# Tuning a helical minibinder against a mycothiol-dependent maleylpyruvate isomerase metal-binding domain

The target, a protein from Actinomycetota that contains this domain: MVKEILSNLVAEQQLLDQYLQSIPVRNWGTKTSFKNWTITNHVSYLAGLEDLAFNALKKKGTDFSIYKGPKGLEKFENSCLEKGKDMRPQDVIEWWRLSRAKVVETLADATPGRKINWWHKEIDYLTFASSKLAETWAHGLDIYASMKKDYEDTIRIEHVALYGWLNAENVSKENKTKFQDLRVELIGPEYKAWQFGNEKSENSVKGNASDWCRIITGRTDKGFKPTLSAEGDFAKKFINFNHVKI

The starting binder, 91 residues long: DDDDDDDDDDDEERARRVVIDFLLLALNFRIFMKIFRMNGGNFTETTRELMRLYLEEFLDFYDNPRDYRYLRLRQGELGFIIRLLRALLAR

The predicted pose of the binder on its target:
Amino acid sequence: MVKEILSNLVAEQQLLDQYLQSIPVRNWGTKTSFKNWTITNHVSYLAGLEDLAFNALKKKGTDFSIYKGPKGLEKFENSCLEKGKDMRPQDVIEWWRLSRAKVVETLADATPGRKINWWHKEIDYLTFASSKLAETWAHGLDIYASMKKDYEDTIRIEHVALYGWLNAENVSKENKTKFQDLRVELIGPEYKAWQFGNEKSENSVKGNASDWCRIITGRTDKGFKPTLSAEGDFAKKFINFNHVKI
Amino acid sequence: DDDDDDDDDDDEERARRVVIDFLLLALNFRIFMKIFRMNGGNFTETTRELMRLYLEEFLDFYDNPRDYRYLRLRQGELGFIIRLLRALLAR
């Protein structure tokens, strides 16, 4: 499971990298539905986020205090976008290639029991690694959509779905709701069946894996009509939470 | 005269970019190969897809005469990576 996440992460990153290289230079100013960011903005953010991730993975970690407060994420986002604003597409891809390489190699060398201080929380290795895949997938989805190209799901979205389940308690806290045990049962590409959590839970979500991934990454647009079913009060609330766009 | 100056700057800049792009692609490839070996060298749908993506990328350097020429000292490394990927994908 843990080492398969890294293979899936590298594959998702390389798929997006190759697609980005096919986008004509003049189209890198195309705006997506994500915060009206340009493609350059998206890749700058991915690259800067990996730089931050690498700093967090160092033995001494990193100090998140400069990003504390209600505008902390926006401050970090703006710093990434500012760094990349004058870069040519190939320069921002080079930045991302270097930053993601450091993160992936550090994760490959780390033990699976390792904890990481990430945004004022201590999270486990599995949650951290799966979050990197979820970020890559979600921003890839935004970029593909801006170019009117379908982003075809692969079996790799299992780990995006896993991230959503692993992060569910944090999302519940952000929505001021007491977290309860949640079961998730999904059908992914190639009819792969994926289950997370306790099968005896009173709270369950079942259905299409891609719909679940869009919900937990905040990629729900006008007209998004998931085919998910929810049983139990908490599960019904969870799929209707305000999920932060990652 | 201006044309000559511009050509030199553009050629040097292009050469530097090609070399940096190759080095970073090769870095990411070596890390993938490390992960592949750590997982026991097992072929999965994901691993095969990734190898095909890398092969396509490295072939772009090989099949572009200008880019290939700019690699100079790294032409041997490029050739080795391409041969390795073809061998792995033939399994």
């Amino acid at each position: 499971m843990v080492k398969e996440i890294l293979s899936n992460l590298v594959a998702e990153q390389q798929l997006l990298d190759q697609y980005l290289q096919s986008i004509p230079v003049r189209n890198w100013g195309t705006k997506t539905s994500f915060k009206n960011w340009t493609i350059t903005n998206h890749v700058s953010y991915l690259a800067g986020l990996e730089d931050l991730a690498f700093n967090a993975l160092k033995k001494k970690g990193t100090d998140f205090s400069i990003y504390k407060g209600p505008k902390g994420l926006e401050k970090f986002e703006n710093s990434c976008l500012e760094k990349g604003k004058d870069m040519r597409p190939q320069d921002v891809i080079e930045w991302w290639r270097l930053s993601r390489a450091k993160v992936v190699e550090t994760l490959a060398d780390a033990t699976p029991g390792r904890k990481i201080n990430w945004w004022h929380k201590e999270i486990d290795y599995l949650t951290f690694a799966s979050s990197k895949l979820a970020e890559t997938w979600a921003h890839g989805l935004d970029i593909y959509a801006s170019m009117k190209k379908d982003y075809e799901d692969t079996i790799r979205i299992e780990h995006v779905a896993l991230y959503g389940w692993l992060n569910a308690e944090n999302v519940s806290k952000e929505n001021k709701t007491k977290f309860q045990d949640l079961r998730v049962e999904l059908i992914g590409p190639e009819y792969k069946a994926w289950q997370f959590g306790n099968e005896k839970s009173e709270n369950s979500v079942k259905g299409n894996a891609s719909d679940w991934c869009r919900i937990i990454t905040g990629r729900t647009d006008k007209g998004f009509k998931p085919t998910l079913s929810a049983e139990g009060d908490f599960a019904k609330k969870f799929i209707n939470f305000n999920h932060v766009k990652i | 005269d201006d044309d000559d100056d511009d050509d030199d700057d553009d050629d040097e800049e292009r050469a530097r970019r090609v070399v940096i792009d190759f080095l970073l692609l090769a870095l990411n490839f070596r890390i993938f190969m490390k992960i592949f070996r750590m997982n026991g060298g097992n072929f999965t749908e994901t691993t095969r897809e990734l190898m095909r993506l890398y092969l396509e990328e490295f072939l772009d350097f090989y099949d572009n005469p200008r880019d290939y020429r700019y690699l100079r000292l790294r032409q041997g490394e490029l050739g080795f990576i391409i041969r390795l990927l073809r061998a792995l994908l033939a399994r």

The site was mostly helical. Binder helix 1 ran from target Arg88 past Glu94, Arg97 and Ala101 to Leu6, while helix 2 lay along the target stretch from Asn8 to Gln21. All structures and binding effects here were computed, and none was tested experimentally. Each round's swaps were made in the binder and compared with the working design, the best one up to that point.

## Round 1: Met17, Arg20, Phe53, Ser57

For methionine in place of Arg17, arginine in place of Ile20, phenylalanine in place of Leu53 and serine in place of Glu57, predicted binding was lower. Arg20 gained a salt bridge to target Glu94, but bridges to target Asp91 and Arg97 disappeared, and Phe53 missed target Leu15. The losses apparently outweighed the gain.

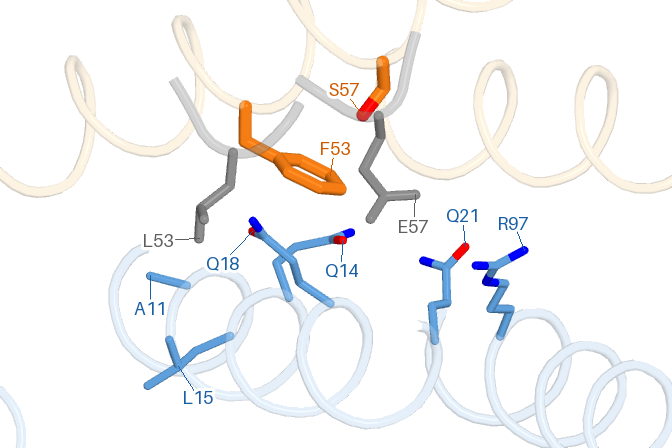
Binder Phe53 and Ser57 near target Leu15, Gln18 and Arg97, with old side chains gray, new ones orange and target residues blue. Only one of the repeated predictions is pictured each time, with dashes for its possible hydrogen bonds; the discussion ignores those that don't recur across predictions.

## Round 2: Thr20, Gln21, Phe54

Modeling suggested that, with threonine in place of Ile20, glutamine in place of Asp21 and phenylalanine in place of Tyr54, the binder gained affinity. Asp21 had sat close to the equally negative target Glu94. Neutral glutamine plausibly relieved that repulsion, and it touched target Gln90, while Thr20 and Phe54 kept their predecessors' partners. All three swaps entered the working design.

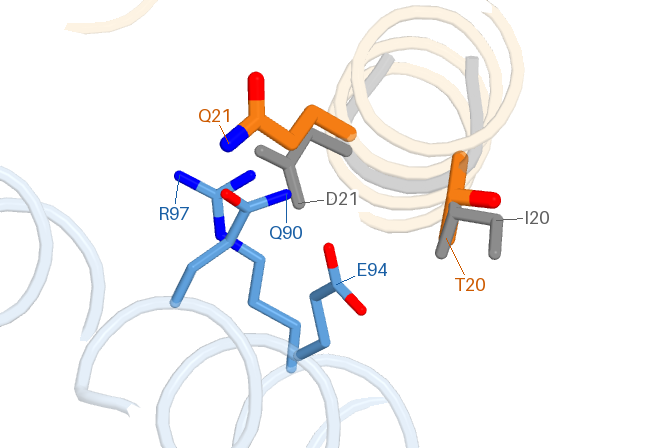
Binder Gln21 and Thr20 with target Gln90, Glu94 and Arg97.

## Round 3: Tyr35, Leu39, Gly54

In the variant with tyrosine in place of Ile35, leucine in place of Asn39 and glycine in place of Phe54, the predicted interaction was greatly weakened. No reliable complex emerged. Tyrosine may have crowded target Leu6, and glycine, a poor helix former, left no side chain to meet target Gln14.

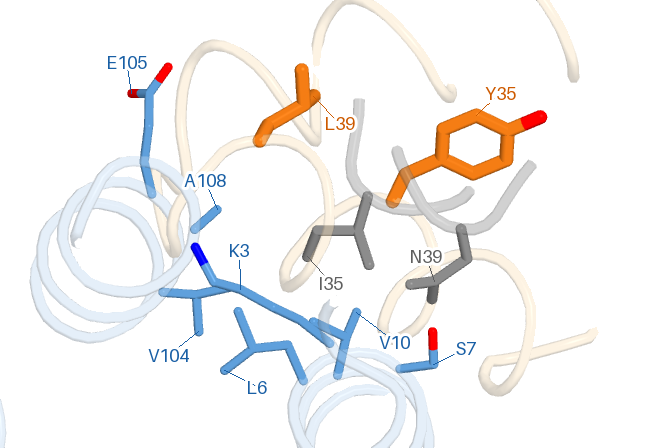
Binder Tyr35 and Leu39, overlaid on the earlier pose, near target Lys3, Leu6 and Ser7.

## Round 4: Met31, Asp49, Gln57

This round examined methionine in place of Ile31, aspartate in place of Glu49 and glutamine in place of Glu57. Predicted binding was essentially unaffected, and the working design stood. Met31 lost target Val104, and salt bridges to target Arg156 and Arg97 vanished. Perhaps in compensation, Gln57 hydrogen-bonded to target Asp17, which glutamate would repel.

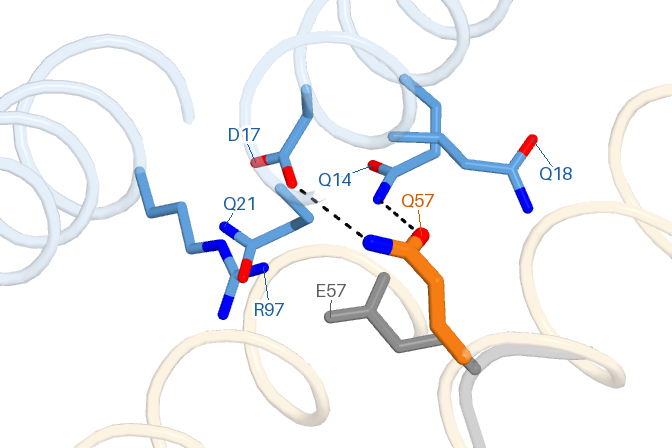
Binder Gln57 among target Gln14, Asp17 and Arg97.

## Round 5: Ile24, Gln49, Ile50, Gln56

For isoleucine in place of Leu24 and Leu50, and glutamine in place of Glu49 and Glu56, computed binding was lower. Ile24 kept the same neighbors, but helix 2 gave up packing on target Gln14 at position 50, the Arg156 salt bridge at 49 and a Gln18 hydrogen bond at 56. These losses may have added up.

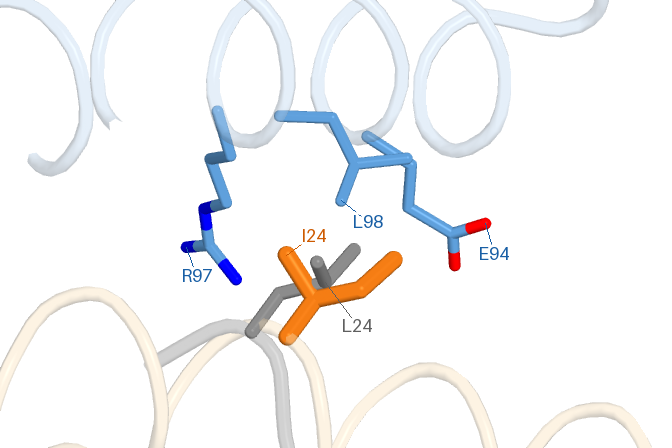
Binder Ile24 against target Glu94, Arg97 and Leu98.

## Round 6: Asp27, Tyr35, Met50

Modeling suggested that, with aspartate in place of Leu27, tyrosine in place of Ile35 and methionine in place of Leu50, the binder lost much of its affinity. Its placement became uncertain. Leu27 had covered target Ala101, where a charge would probably be costly to bury, and Tyr35 was again a suspect.

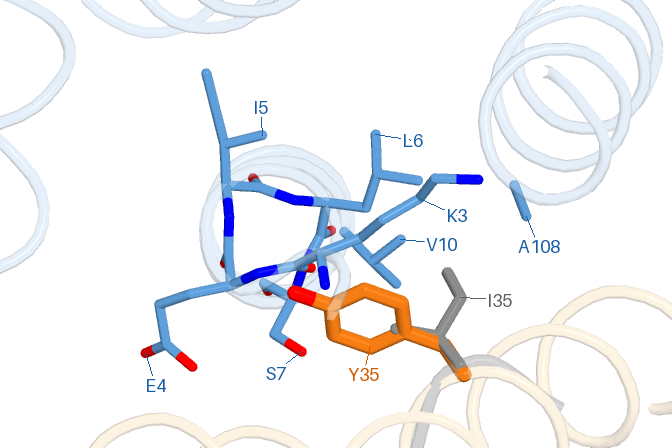
Binder Tyr35, superimposed on the earlier pose, near target Leu6 and Val10.

## Round 7: Glu17, Met24, Leu35, Asp39

In the variant with glutamate in place of Arg17, methionine in place of Leu24, leucine in place of Ile35 and aspartate in place of Asn39, the modeled interaction was weakened. Glu17 paired with target Arg88, but the bridge to target Asp91 was lost. Asp39 let go of target Lys3 and Ser7. Met24 and Leu35 kept their partners, leaving the cause unclear.

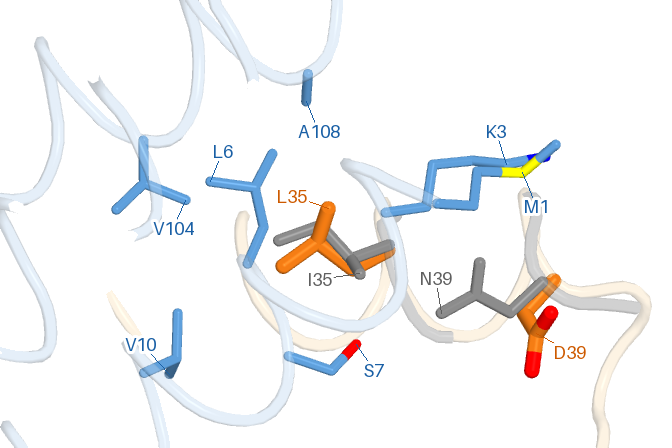
Binder Leu35 and Asp39 near target Lys3, Leu6 and Ser7.

## Round 8: Tyr17, Trp45, Trp54

Here the swaps were tyrosine in place of Arg17 and tryptophan in place of Glu45 and Phe54. Predicted binding was sharply diminished. Tyr17 touched target Gln90 but could not form the Asp91 salt bridge, and neither tryptophan found a steady partner. The larger ring at 54 probably fitted poorly against target Gln14.

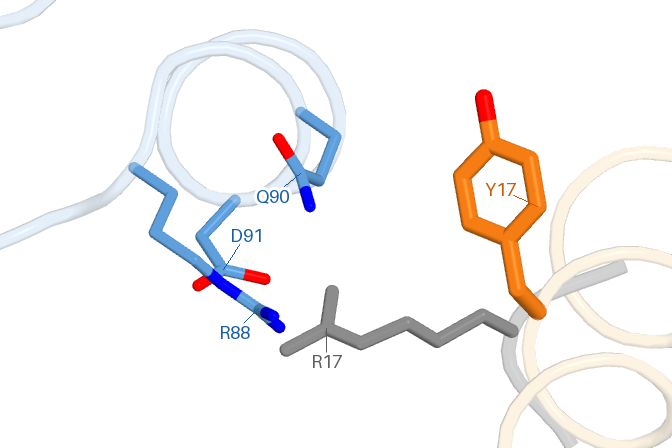
Binder Tyr17 with target Arg88, Gln90 and Asp91.

## Round 9: Leu38, Asn47, Tyr49, Leu57

For leucine in place of Met38 and Glu57, asparagine in place of Thr47 and tyrosine in place of Glu49, predicted binding was steady, so nothing was adopted. Leu38 still met target Ala108, and Tyr49 traded the Arg156 bridge for packing on target Ala11. Leu57 shed glutamate's polar bonds but also its repulsion from target Asp17, possibly an even exchange.

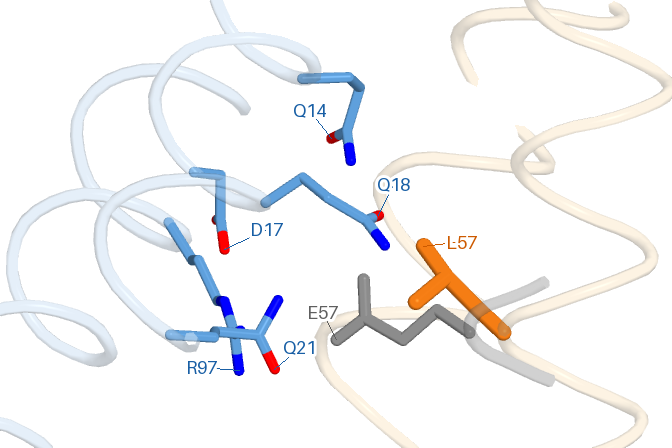
Binder Leu57 near target Gln14, Asp17 and Gln18.

## Round 10: Gln25, Gln54, His56

Modeling suggested that, with glutamine in place of Leu25 and Phe54, and histidine in place of Glu56, the binder lost affinity. Position 25 had hardly been engaged. The likelier costs were Gln54 only grazing target Gln14, where the ring had packed, and His56 dropping the hydrogen bond to target Gln18.

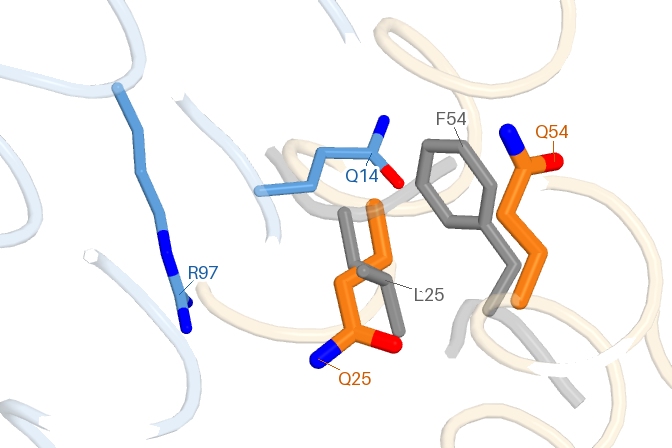
Binder Gln54 and Gln25 with target Gln14 and Arg97.

## Round 11: Tyr28, Asn44, Lys53

In the variant with tyrosine in place of Asn28, asparagine in place of Thr44 and lysine in place of Leu53, the computed interaction was weakened. Tyr28 reached target Val10, Gln13, Gln14, Arg100 and Ala101, but forfeited a hydrogen bond to the target Arg97 backbone. Lys53 abandoned leucine's packing around target Leu15. The loop swap at 44 changed little contact.

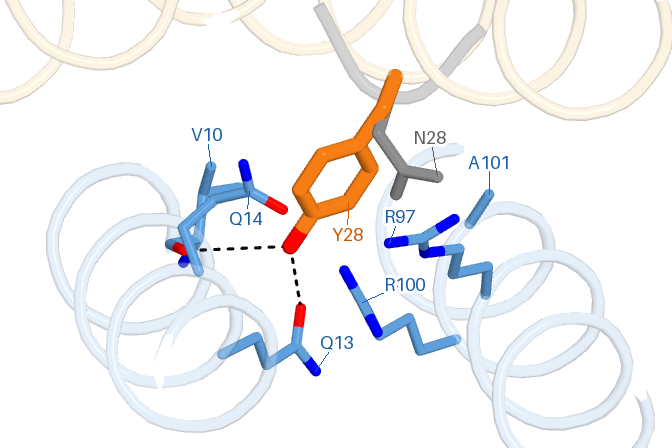
Binder Tyr28 among target Val10, Gln14, Arg97 and Arg100.

## Round 12: Asn1, Glu4, Gln45, Val46

This round examined asparagine in place of Asp1, glutamate in place of Asp4, glutamine in place of Glu45 and valine in place of Thr46. Predicted binding was enhanced, and all four joined the working design. Glu45 had faced the like charge of target Glu190, whereas Gln45 hydrogen-bonded to it and leaned on target Ile155. Val46 gave up a hydrogen bond to target Asn8 but extended its packing to Ile155 and Arg156. This pair probably explained the gain, since positions 1 and 4 had no lasting target contact.

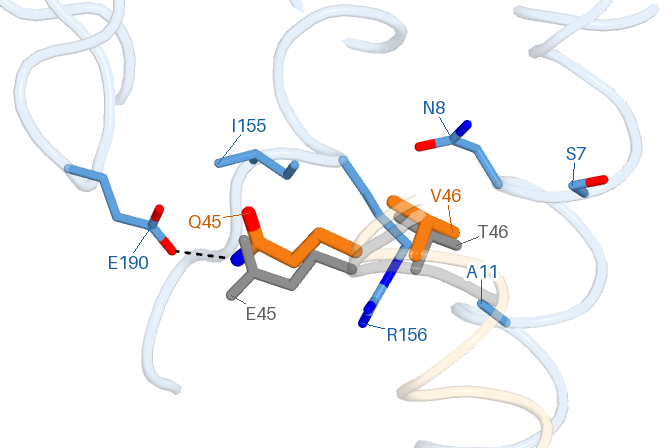
Binder Val46 and Gln45 with target Asn8, Ile155, Arg156 and Glu190.

## Round 13: Tyr17, Thr53, His54, Ser56

For tyrosine in place of Arg17, threonine in place of Leu53, histidine in place of Phe54 and serine in place of Glu56, predicted binding was far lower. Tyr17 still touched target Gln90, but helix 2 loosened, probably because its side chains became smaller or more polar. Thr53 missed target Leu15, His54 lost Val10 and only brushed Gln14, and Ser56 released Gln18.

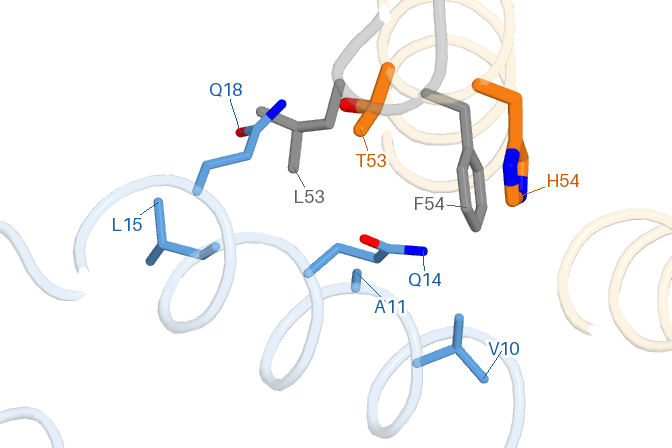
Binder Thr53 and His54 opposite target Val10, Gln14 and Leu15.

## Round 14: Asn34, Ile38, Trp46, Gln57

Modeling suggested that, with asparagine in place of Lys34, isoleucine in place of Met38, tryptophan in place of Val46 and glutamine in place of Glu57, the binder lost a great deal of affinity. No trustworthy pose remained. Asparagine could not replace lysine's salt bridges to target Glu105 and Asp109, and tryptophan may have overfilled the space beside target Ile155.

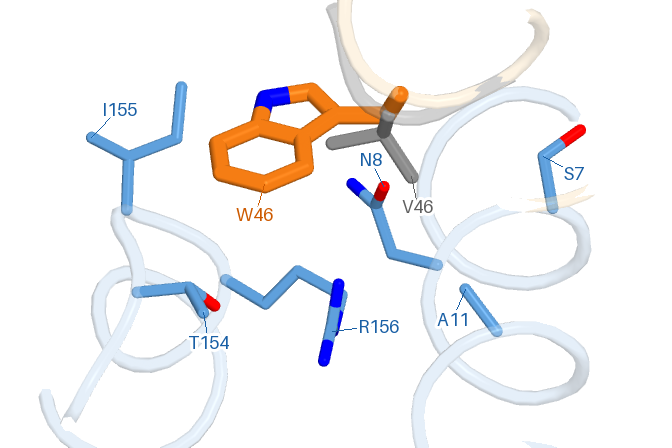
Binder Trp46 near target Asn8, Ile155 and Arg156.

## Round 15: Ala24, Gln32, Arg35, Gln39

In the variant with alanine in place of Leu24, glutamine in place of Phe32 and Asn39, and arginine in place of Ile35, the predicted interaction was severely weakened. The binder could not be placed with confidence. Alanine was presumably too short to span target Glu94, Arg97 and Leu98, while arginine put a charge beside nonpolar target Leu6.

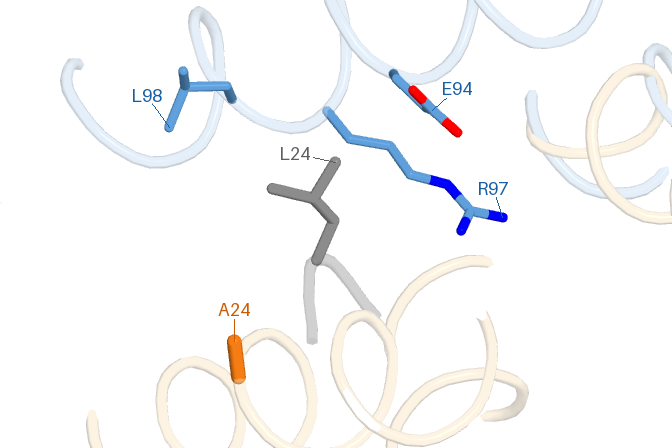
Binder Ala24, laid onto the earlier pose, opposite target Glu94, Arg97 and Leu98.

## Round 16: Gln38, Leu39, Asn47

Here the swaps were glutamine in place of Met38, leucine in place of Asn39 and asparagine in place of Thr47. Predicted binding was about unchanged, and the working design stayed. Gln38 exchanged packing on target Ala108 for a hydrogen bond to its backbone, Leu39 traded a hydrogen bond for packing around target Lys3, and Asn47 bonded to target Ser7. Leu39 alone was therefore an unlikely explanation for round 3.

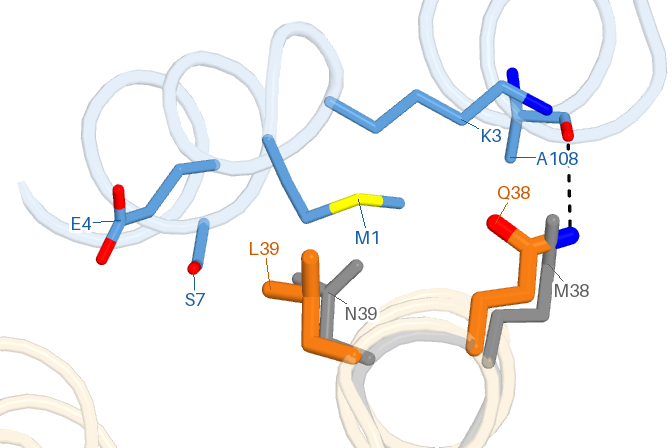
Binder Leu39 and Gln38 with target Met1, Lys3 and Ala108.

## Round 17: Ala7, Glu11, Glu69

For alanine in place of Asp7, glutamate in place of Asp11 and glutamate in place of Arg69, computed binding was steady. None of these helix 1 and helix 3 positions held the target before or after, and the swaps were not kept.

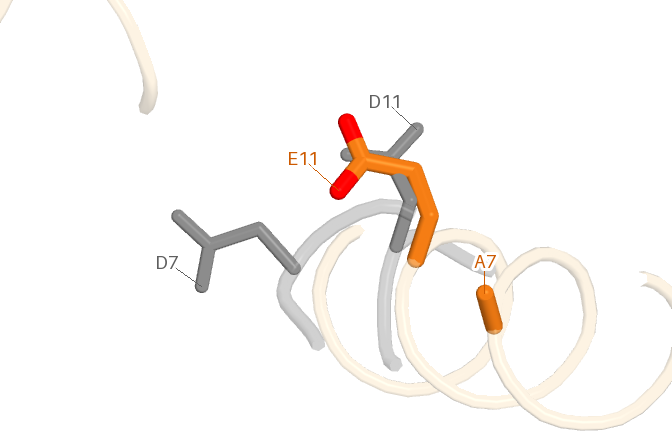
The swaps to binder Ala7 and Glu11, with the old binder laid onto the new pose and no target residue near enough to draw.

## The resulting design

The best design came from round 12 and also carried the round 2 swaps. It was predicted to bind far better than the start, with a confidently modeled interface.

Its sequence: NDDEDDDDDDDEERARRVVTQFLLLALNFRIFMKIFRMNGGNFTQVTRELMRLFLEEFLDFYDNPRDYRYLRLRQGELGFIIRLLRALLAR

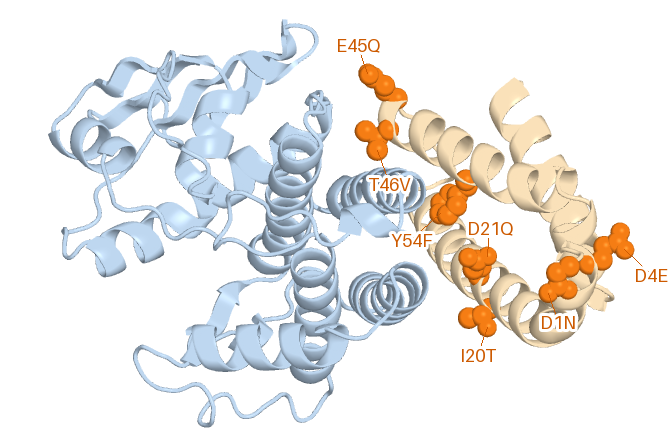
The whole complex, with the target pale blue, the binder pale orange and side chains that differ from the start as orange spheres.

## What this target wants

Because swaps always came in groups, preferences at single positions are inferences. The predictions favored a nonpolar strip on binder helix 1: Leu24 against target Leu98, Leu27 and Ile31 around Ala101, and Ile35 on Leu6. On helix 2 they favored compact Val46 beside target Ile155, Leu50 over Val10 and Ala11, Leu53 on Leu15, and a phenylalanine-sized ring at 54 against Gln14.

Around that core, the best model had neutral binder amides at 21 and 45, near target Glu94 and Glu190. It also kept binder Asn28 on the target Arg97 backbone, Lys34 between target Glu105 and Asp109, and Glu56 on target Gln18. Binder positions 38, 39, 47, 49 and 57 accepted some alternatives with little predicted change.

The predictions argued against acids at binder positions 21 and 45, oversized rings at 35, 46 or 54, and charged or much smaller side chains in the nonpolar strips.